# Designing a minibinder against a bacterial pyridoxamine 5'-phosphate oxidase domain protein

The target is a bacterial pyridoxamine 5'-phosphate oxidase N-terminal domain-containing protein: MATWGEFARVAPVLAAEGRRLFYQYGVGLGFLATVRADGGPRLHPMCPVIDEGGLYAFIVPSPKRDDLRRDGRYAMHAFTPEQVDDEFYVTGRARVVTDSVRRAALKAAYHAPVPDDHELFEFEIQQCMLAKYERRGQWPPAYTKWADGASS

The starting design is an 82-residue minibinder: GKDEAEKLLEIFKEKEPKFPKMDYPELVLFFARLVQRLMRIERSTKNPKIKELIRKLLKDVKENGNYLPEDWKKHLEKIVGA

Predicted structure:
Amino acid sequence: MATWGEFARVAPVLAAEGRRLFYQYGVGLGFLATVRADGGPRLHPMCPVIDEGGLYAFIVPSPKRDDLRRDGRYAMHAFTPEQVDDEFYVTGRARVVTDSVRRAALKAAYHAPVPDDHELFEFEIQQCMLAKYERRGQWPPAYTKWADGASS
Amino acid sequence: GKDEAEKLLEIFKEKEPKFPKMDYPELVLFFARLVQRLMRIERSTKNPKIKELIRKLLKDVKENGNYLPEDWKKHLEKIVGA
Repeated sequence: MATWGEFARVAPVLAAEGRRLFYQYGVGLGFLATVRADGGPRLHPMCPVIDEGGLYAFIVPSPKRDDLRRDGRYAMHAFTPEQVDDEFYVTGRARVVTDSVRRAALKAAYHAPVPDDHELFEFEIQQCMLAKYERRGQWPPAYTKWADGASS
Repeated sequence: GKDEAEKLLEIFKEKEPKFPKMDYPELVLFFARLVQRLMRIERSTKNPKIKELIRKLLKDVKENGNYLPEDWKKHLEKIVGA
């Protein structure tokens, strides 16, 4: 698995498009899928933060946070655009970030206050997909897929 | 048009008592859906003042990430009153 920063180094156009779609409404916005204790899916809105090094989120005490602490598998899909049909999602594993310097830097750059009970997670990338449409309603889109260790 | 903006203000007023109970991503999603509707109104309206007011709000959201409910309420009220 790769950090977002490692992903962006090897696939910069794809990473830039993914970042654009996550941030199209001024802040990162998407839907996070997690794995429940019974193995079933859970889906919830999420505000990812992307810096040069990683894809992150501050997560409130919640069932979805408990899911990630137990089983780090996730998928995250950008919220839909208004004027095009473009899609972007990532899959991989999330982990709690315990580095206080990194947490403080991300908190300082965040556009809203971050309560102390929120934990910072980093979302490492196993796979992603971009679907890009020339114009709305024009099927099929151009698909770009990427996987860490794609030769594997 | 203007009647679509009035419907958005009504939705906003209905949801306002629930904002303290929303987590932050749910709040952002709620506002992003309003942004999508405002984008449609901006393209379809023939009222240039409504266009200008919507563009100003959208610019602030995109550049500054402004999701403050009181600022949004003020902007929506201006749009409805235009």

The target site consists mostly of loops, including Gln24 to Val27, Leu29, Cys47, Phe79 to Gln83 and Tyr110 to Ala112, along with strand residues Phe31, Pro45 and Met46 and helical Lys64. The binder meets it mainly through helix 2, with hydrophobic side chains near the start of that helix and arginines facing target Glu82 near its end.

No binder here was made or tested; all structures and outcomes are computed. Each round mutates the running best, initially the starting design.

## Round 1: R33L/Y67F

How should R33L/Y67F rank against the running best in binding the target?

Result: Far below it, by prediction. Binder Arg33 only grazes target Phe79, while binder Tyr67 touches target Val27 and hydrogen-bonds to the backbone of target Tyr25. Phenylalanine lacks the hydroxyl for that bond, but the variant has no reliable placement, and neither mutation can be singled out.

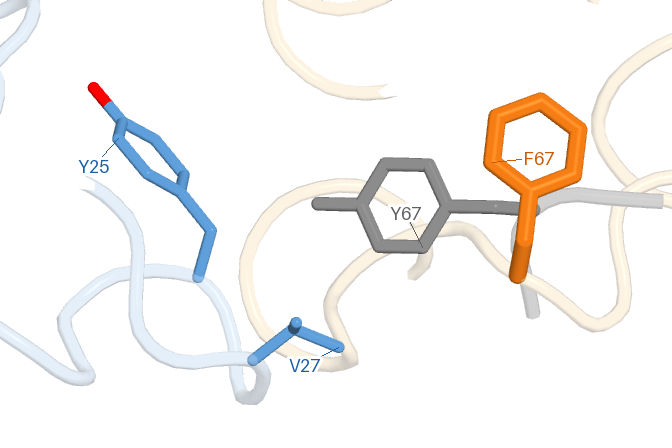
Y67F beside target Tyr25 and Val27, with the old side chain gray, the new one orange and target residues blue. In every panel, a dashed line is a polar contact in that particular model; the text counts only contacts that most of the models share.

## Round 2: Y24Q/L29K

Does Y24Q/L29K strengthen the binder's hold on the target?

Result: No, predicted binding gets much weaker. Binder Tyr24 lies against target Cys47 and Tyr110 to Ala112, and binder Leu29 against target Leu29, Phe31, Pro45 and Phe79. Losing a ring and bringing a charge to a greasy patch could each explain why the variant docks uncertainly.

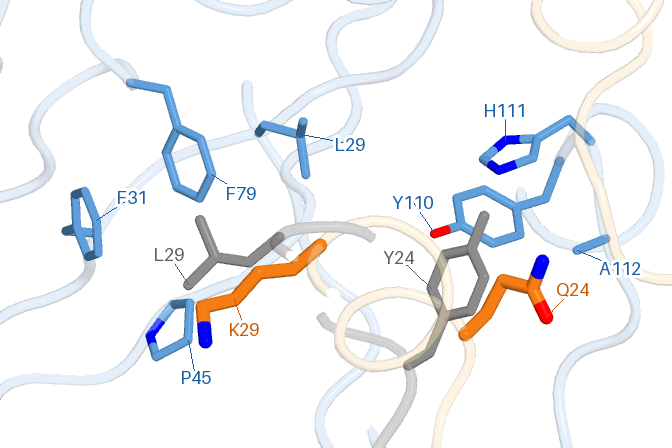
Y24Q/L29K with target Leu29, Phe31, Phe79 and Tyr110.

## Round 3: Y24N/V28Y/V61S/Y67I

Does Y24N/V28Y/V61S/Y67I make this a weaker binder?

Result: Yes, far weaker in the model, with no dependable bound structure. The binder loses its rings at 24 and 67 and turns the marginal Val61 polar. Tyrosine may also be too bulky where binder Val28 fits against target Val27, Leu29 and Cys47.

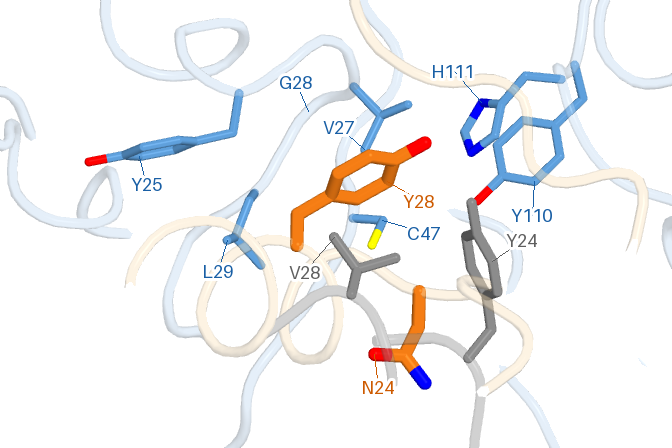
V28Y and Y24N, overlaid on the earlier design's pose, near target Val27, Leu29, Cys47 and Tyr110.

## Round 4: P25W/L29D

Can you tell whether P25W/L29D damages the interface?

Result: Yes, predicted binding suffers badly, and the docking is unresolved. Binder Pro25 nestles against target Pro45, Met46 and Cys47, where tryptophan may not fit. Aspartate at binder position 29 would face hydrophobic neighbours that cannot compensate its charge.

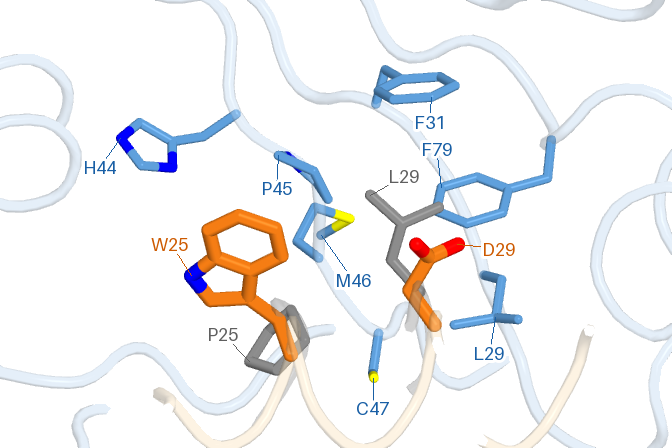
P25W/L29D with target Phe31, Pro45, Met46, Cys47 and Phe79.

## Round 5: D23K/A32R

Which word fits the binding of D23K/A32R: stronger or weaker?

Result: Weaker, by a wide predicted margin. Lysine replaces binder Asp23, a salt-bridge partner of target Lys64, with a like charge. Arginine replaces binder Ala32, tucked against target Tyr25 and Phe79. Repulsion or crowding may be responsible, though no clear binding arrangement emerges.

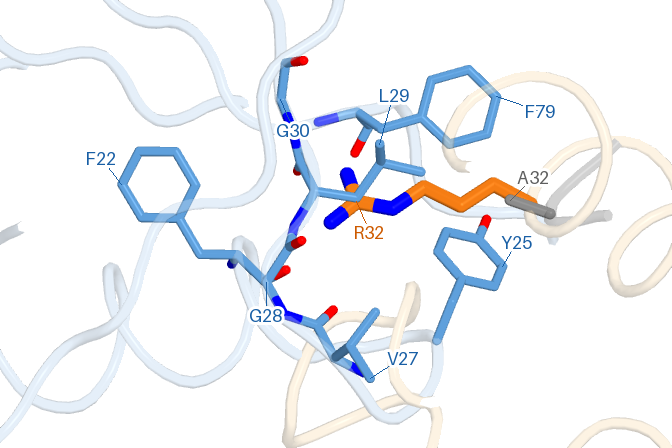
A32R, overlaid on the earlier design's pose, near target Tyr25, Leu29 and Phe79.

## Round 6: Y24W/V35I/R40V/Y67K

Is Y24W/V35I/R40V/Y67K a weaker or stronger partner for the target?

Result: Much weaker, the prediction suggests. Binder Trp24 and Ile35 preserve the old contacts, but Val40 and Lys67 make no lasting ones. Binder positions 40 and 43 both lose their salt bridges to target Glu82, a plausible cost.

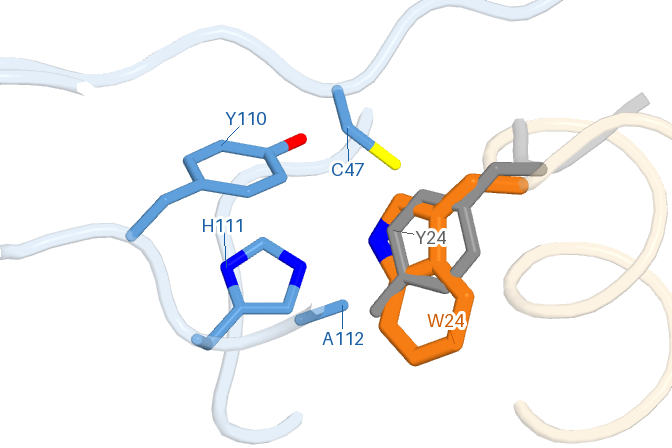
Y24W with target Cys47, Tyr110, His111 and Ala112.

## Round 7: E26D/Q36L

Where should E26D/Q36L rank against the running best?

Result: Far lower in predicted binding, without a trustworthy pose. Binder Glu26 only brushes target His44 and Pro45. Binder Gln36, however, hydrogen-bonds to target Tyr25 and the backbone of target Thr80. Leucine can do neither, making it the likelier culprit.

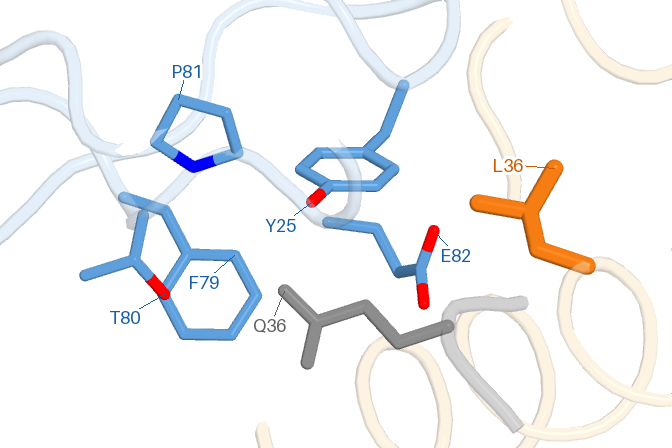
Q36L, overlaid on the earlier design's pose, near target Tyr25, Phe79, Thr80 and Glu82.

## Round 8: V35Y/R40I

Does V35Y/R40I tighten the binder's grip?

Result: No, it is predicted to loosen it greatly. Binder Tyr35 still meets target Tyr25, but Ile40 cannot form arginine's salt bridge to target Glu82. Binder Tyr67 also loses its contacts, perhaps displaced by the added ring.

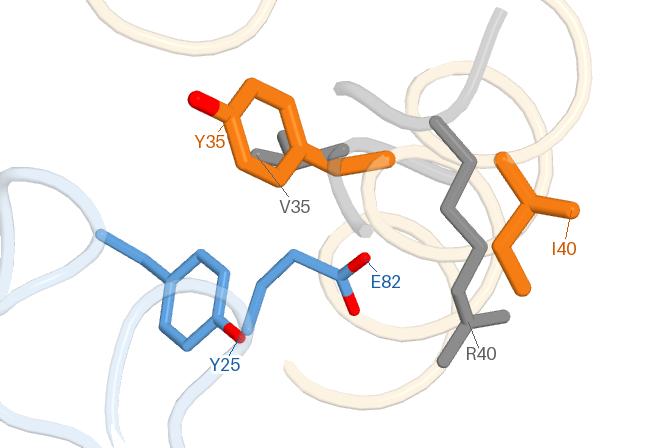
V35Y/R40I with target Tyr25 and Glu82.

## Round 9: M39E/I50R/Y67H/L68D

Does M39E/I50R/Y67H/L68D weaken the binder?

Result: No, it is predicted to bind more strongly and becomes the running best. The contacts do not explain this. Binder Glu39 puts a like charge near target Glu82, which methionine simply touched, and Gln36 no longer lies against target Tyr25. Binder His67 gives up tyrosine's contacts, so those are evidently dispensable here. Positions 50 and 68 stay off the interface.

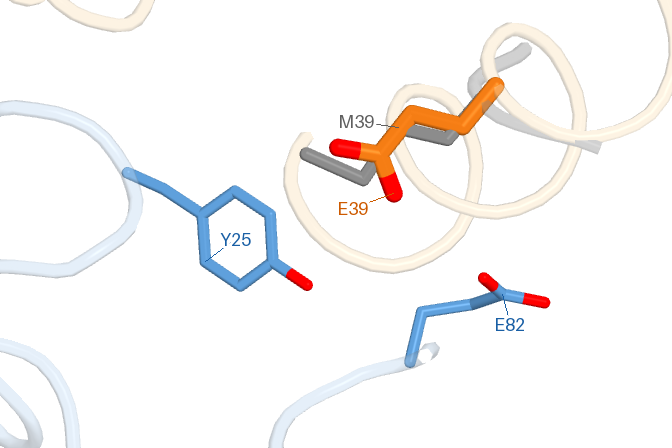
M39E with target Tyr25 and Glu82.

## Round 10: L29M/E39Y/R40Q/V61Y

Would you expect L29M/E39Y/R40Q/V61Y to harm the interface?

Result: Yes, computed binding suffers heavily. Binder Tyr39 touches target Glu82 without repulsion, and Tyr61 gains a hydrogen bond to the backbone of target Tyr25. The losses apparently outweigh this: binder Met29 misses target Leu29, Gln40 forfeits the salt bridge, and Gln36 leaves target Phe79, Thr80 and Glu82.

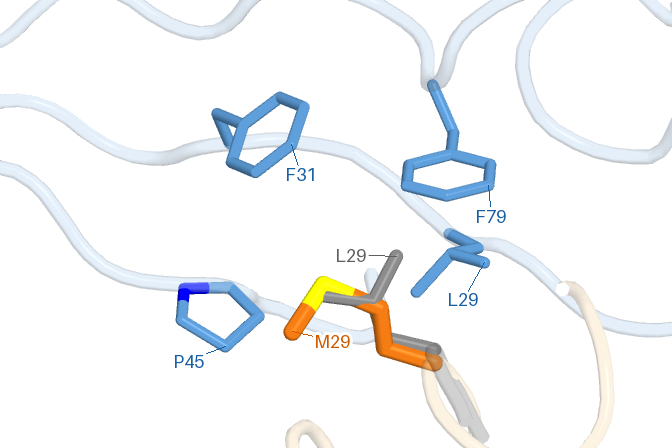
L29M with target Leu29, Phe31, Pro45 and Phe79.

## Round 11: P25V/K62L

Stronger or weaker: which describes the binding of P25V/K62L?

Result: Neither; it is predicted to be about equal, and the running best stands. Binder Val25 keeps target Pro45 and Met46 but loses Cys47, while Leu62 settles against target Gln24. Losses at target Phe31 and Phe79 may be offset by gains at target Tyr25, Glu82 and Gln83.

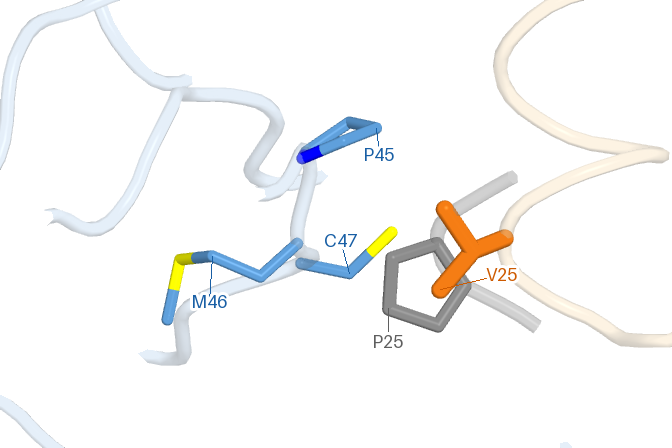
P25V with target Pro45, Met46 and Cys47.

## Round 12: Y24F/P25G/A32L/R43W

Does Y24F/P25G/A32L/R43W make a weaker or stronger partner?

Result: A far weaker one, as modelled, with its placement uncertain. The binder loses the hydroxyl at 24, the side chain at 25 and the salt bridge from 43 to target Glu82. Leucine at 32 may also crowd target Tyr25 and Phe79.

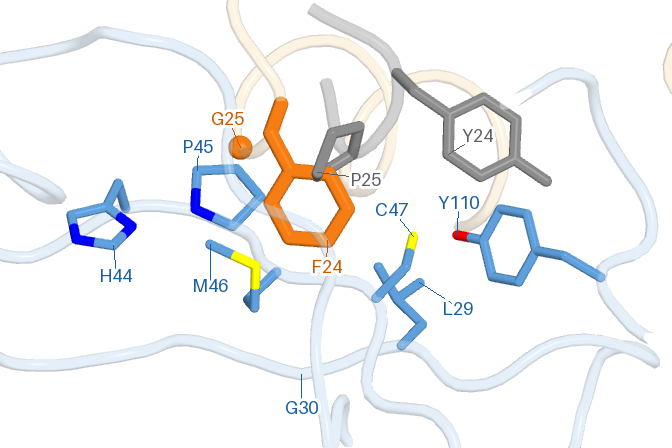
Y24F and P25G, overlaid on the earlier design's pose, near target Pro45, Met46, Cys47 and Tyr110.

## Round 13: A32S/E39M

How should A32S/E39M rank beside the running best?

Result: Far beneath it in the prediction, with no convincing docked structure. Binder position 39 regains its original methionine, removing the like charge near target Glu82. Serine at 32 adds only a hydroxyl, but that may sit poorly against the rings of target Tyr25 and Phe79.

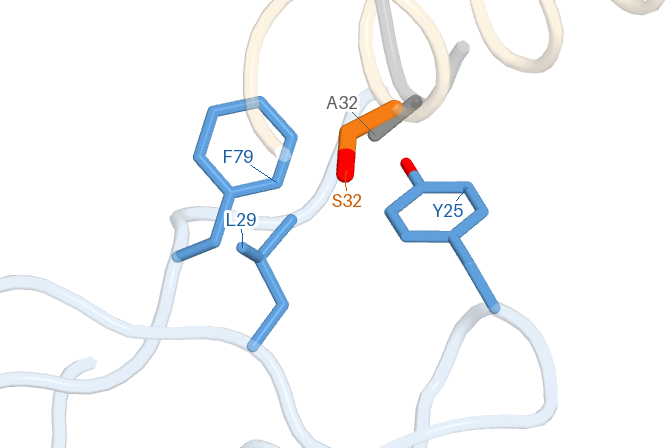
A32S, overlaid on the earlier design's pose, near target Tyr25, Leu29 and Phe79.

## Round 14: D23W/V28I/L29W/G65N

Does D23W/V28I/L29W/G65N strengthen the hold on the target?

Result: No, predicted binding falls sharply and the pose is doubtful. The binder gives up its salt bridge to target Lys64 and its peripheral Gly65. Larger residues at 28 and 29 may overfill the space around target Leu29, however suitable their hydrophobic chemistry.

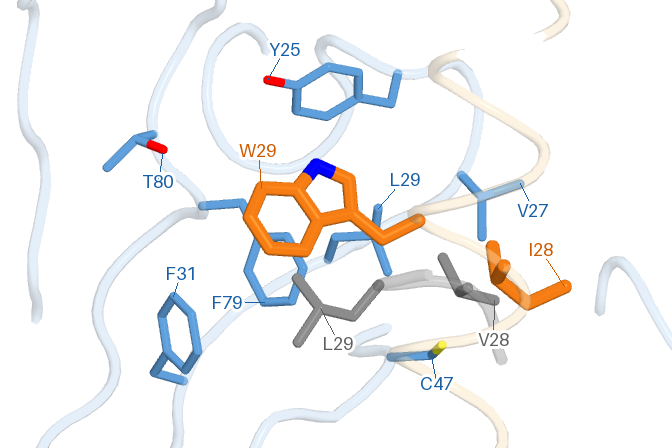
L29W and V28I with target Val27, Leu29, Phe31, Cys47 and Phe79.

## Round 15: P25Y/E39A

Is the binder weaker with P25Y/E39A?

Result: Yes, it is computed to be much weaker. Binder Ala39 meets target Glu82 without repulsion, but Tyr25 retains only target Pro45. Binder Leu29 loses target Phe31 and Pro45, and Ala32 loses target Phe79. The ring may prop the helix away, despite added contacts from binder Val35 and Gln36.

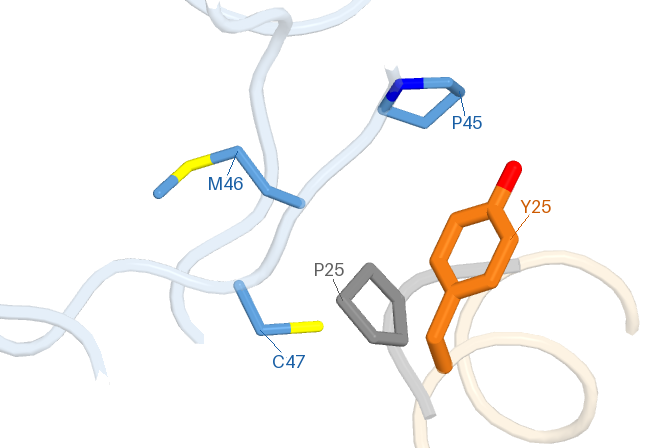
P25Y with target Pro45, Met46 and Cys47.

## Round 16: L29V/A32R

Can you say whether L29V/A32R hurts the interface?

Result: Yes, binding is expected to suffer severely, and no firm pose is found. Valine may be too short to span binder Leu29's contacts, while arginine again brings bulk and charge to target Tyr25 and Phe79.

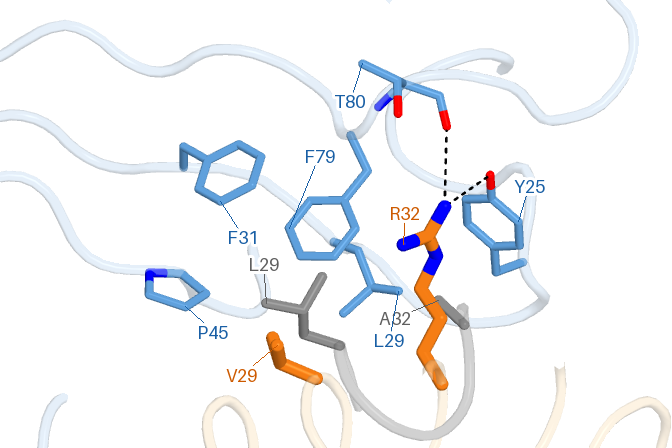
A32R and L29V with target Tyr25, Leu29, Phe31 and Phe79.

## Round 17: E4A/K62R

Which word suits the binding of E4A/K62R: stronger or weaker?

Result: Stronger, by prediction, so both mutations carry forward. Binder position 4, in helix 1, stays clear of the target, and Arg62, like the lysine before it, only skims target Gln24 to Gly26. Binder Arg40 gains close contact with target Glu82, but the cause of the improvement is unclear.

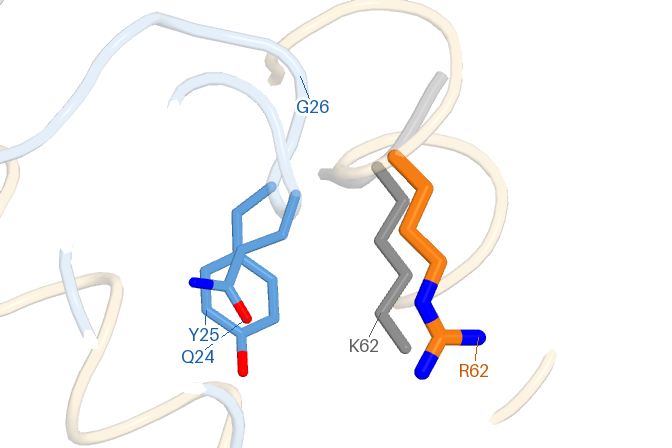
K62R with target Gln24, Tyr25 and Gly26.

## Round 18: V35A/I54L

Is V35A/I54L a weaker or stronger partner?

Result: Stronger, it appears from the model, and it becomes the running best. Binder Ala35 still touches target Tyr25, while Leu54 stays off the interface. Binder Glu39 now also lies against target Tyr25, though Gln36 loses its hydrogen bond there. The smaller alanine may let that ring settle differently.

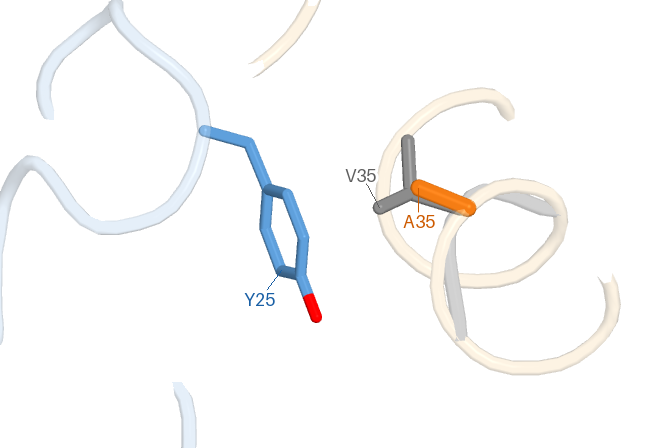
V35A with target Tyr25.

## Round 19: A32M/A35Q/E39D/R43K

How should A32M/A35Q/E39D/R43K rank against the running best?

Result: Far below it in predicted binding. Binder Met32 adds target Leu29, Gln35 hydrogen-bonds to target Glu82 and the Gln24 backbone, and Arg62 pairs with target Glu82. However, binder Asp39 loses target Tyr25, and Lys43 trades the salt bridge for a like charge near target Arg136. Binder Pro25 and Leu29 also shed hydrophobic contacts, suggesting that the helix shifts.

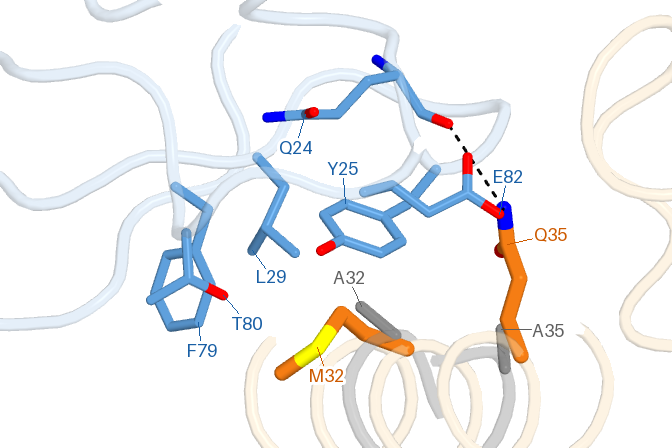
A32M and A35Q with target Gln24, Tyr25, Leu29, Phe79 and Glu82.

## What this target wants from a binder

The best design, from round 18, combines E4A/V35A/M39E/I50R/I54L/K62R/Y67H/L68D: GKDAAEKLLEIFKEKEPKFPKMDYPELVLFFARLAQRLERIERSTKNPKRKELLRKLLKDVRENGNHDPEDWKKHLEKIVGA

It has a confidently modelled interface and is predicted to bind far better than the start.

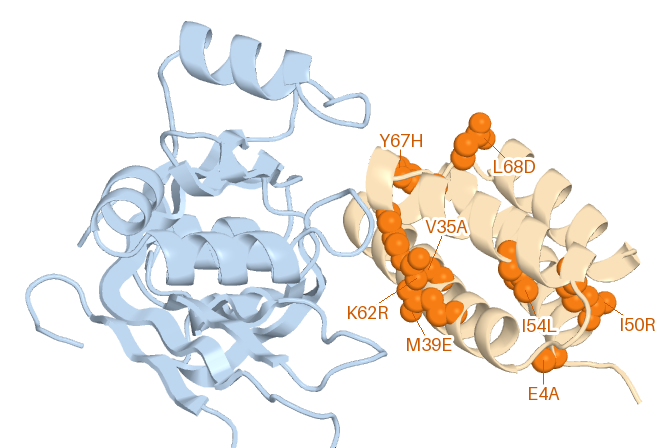
The final complex, with the target pale blue, the binder pale orange and side chains that differ from the start as orange spheres.

Mutations always came in groups, so preferences at single positions are inferences. The predictions favor a closely fitted hydrophobic face on binder helix 2: Tyr24 against target Tyr110, a compact proline or perhaps valine at 25 against target Pro45, and Val28 and Leu29 around target Leu29. Beside target Tyr25, they favor alanine at binder positions 32 and 35.

At the polar end, they favor binder Gln36 for its hydrogen bond to the target Thr80 backbone, and Arg40 and Arg43 for salt bridges to target Glu82. Binder Glu39 is favored despite its charge, and in the final design it hydrogen-bonds to target Tyr25.

The predictions discourage charge or extra bulk at binder positions 29 and 32, large rings at 25, and replacing either arginine facing target Glu82. New contacts at the edge did not rescue variants that disturbed this central fit.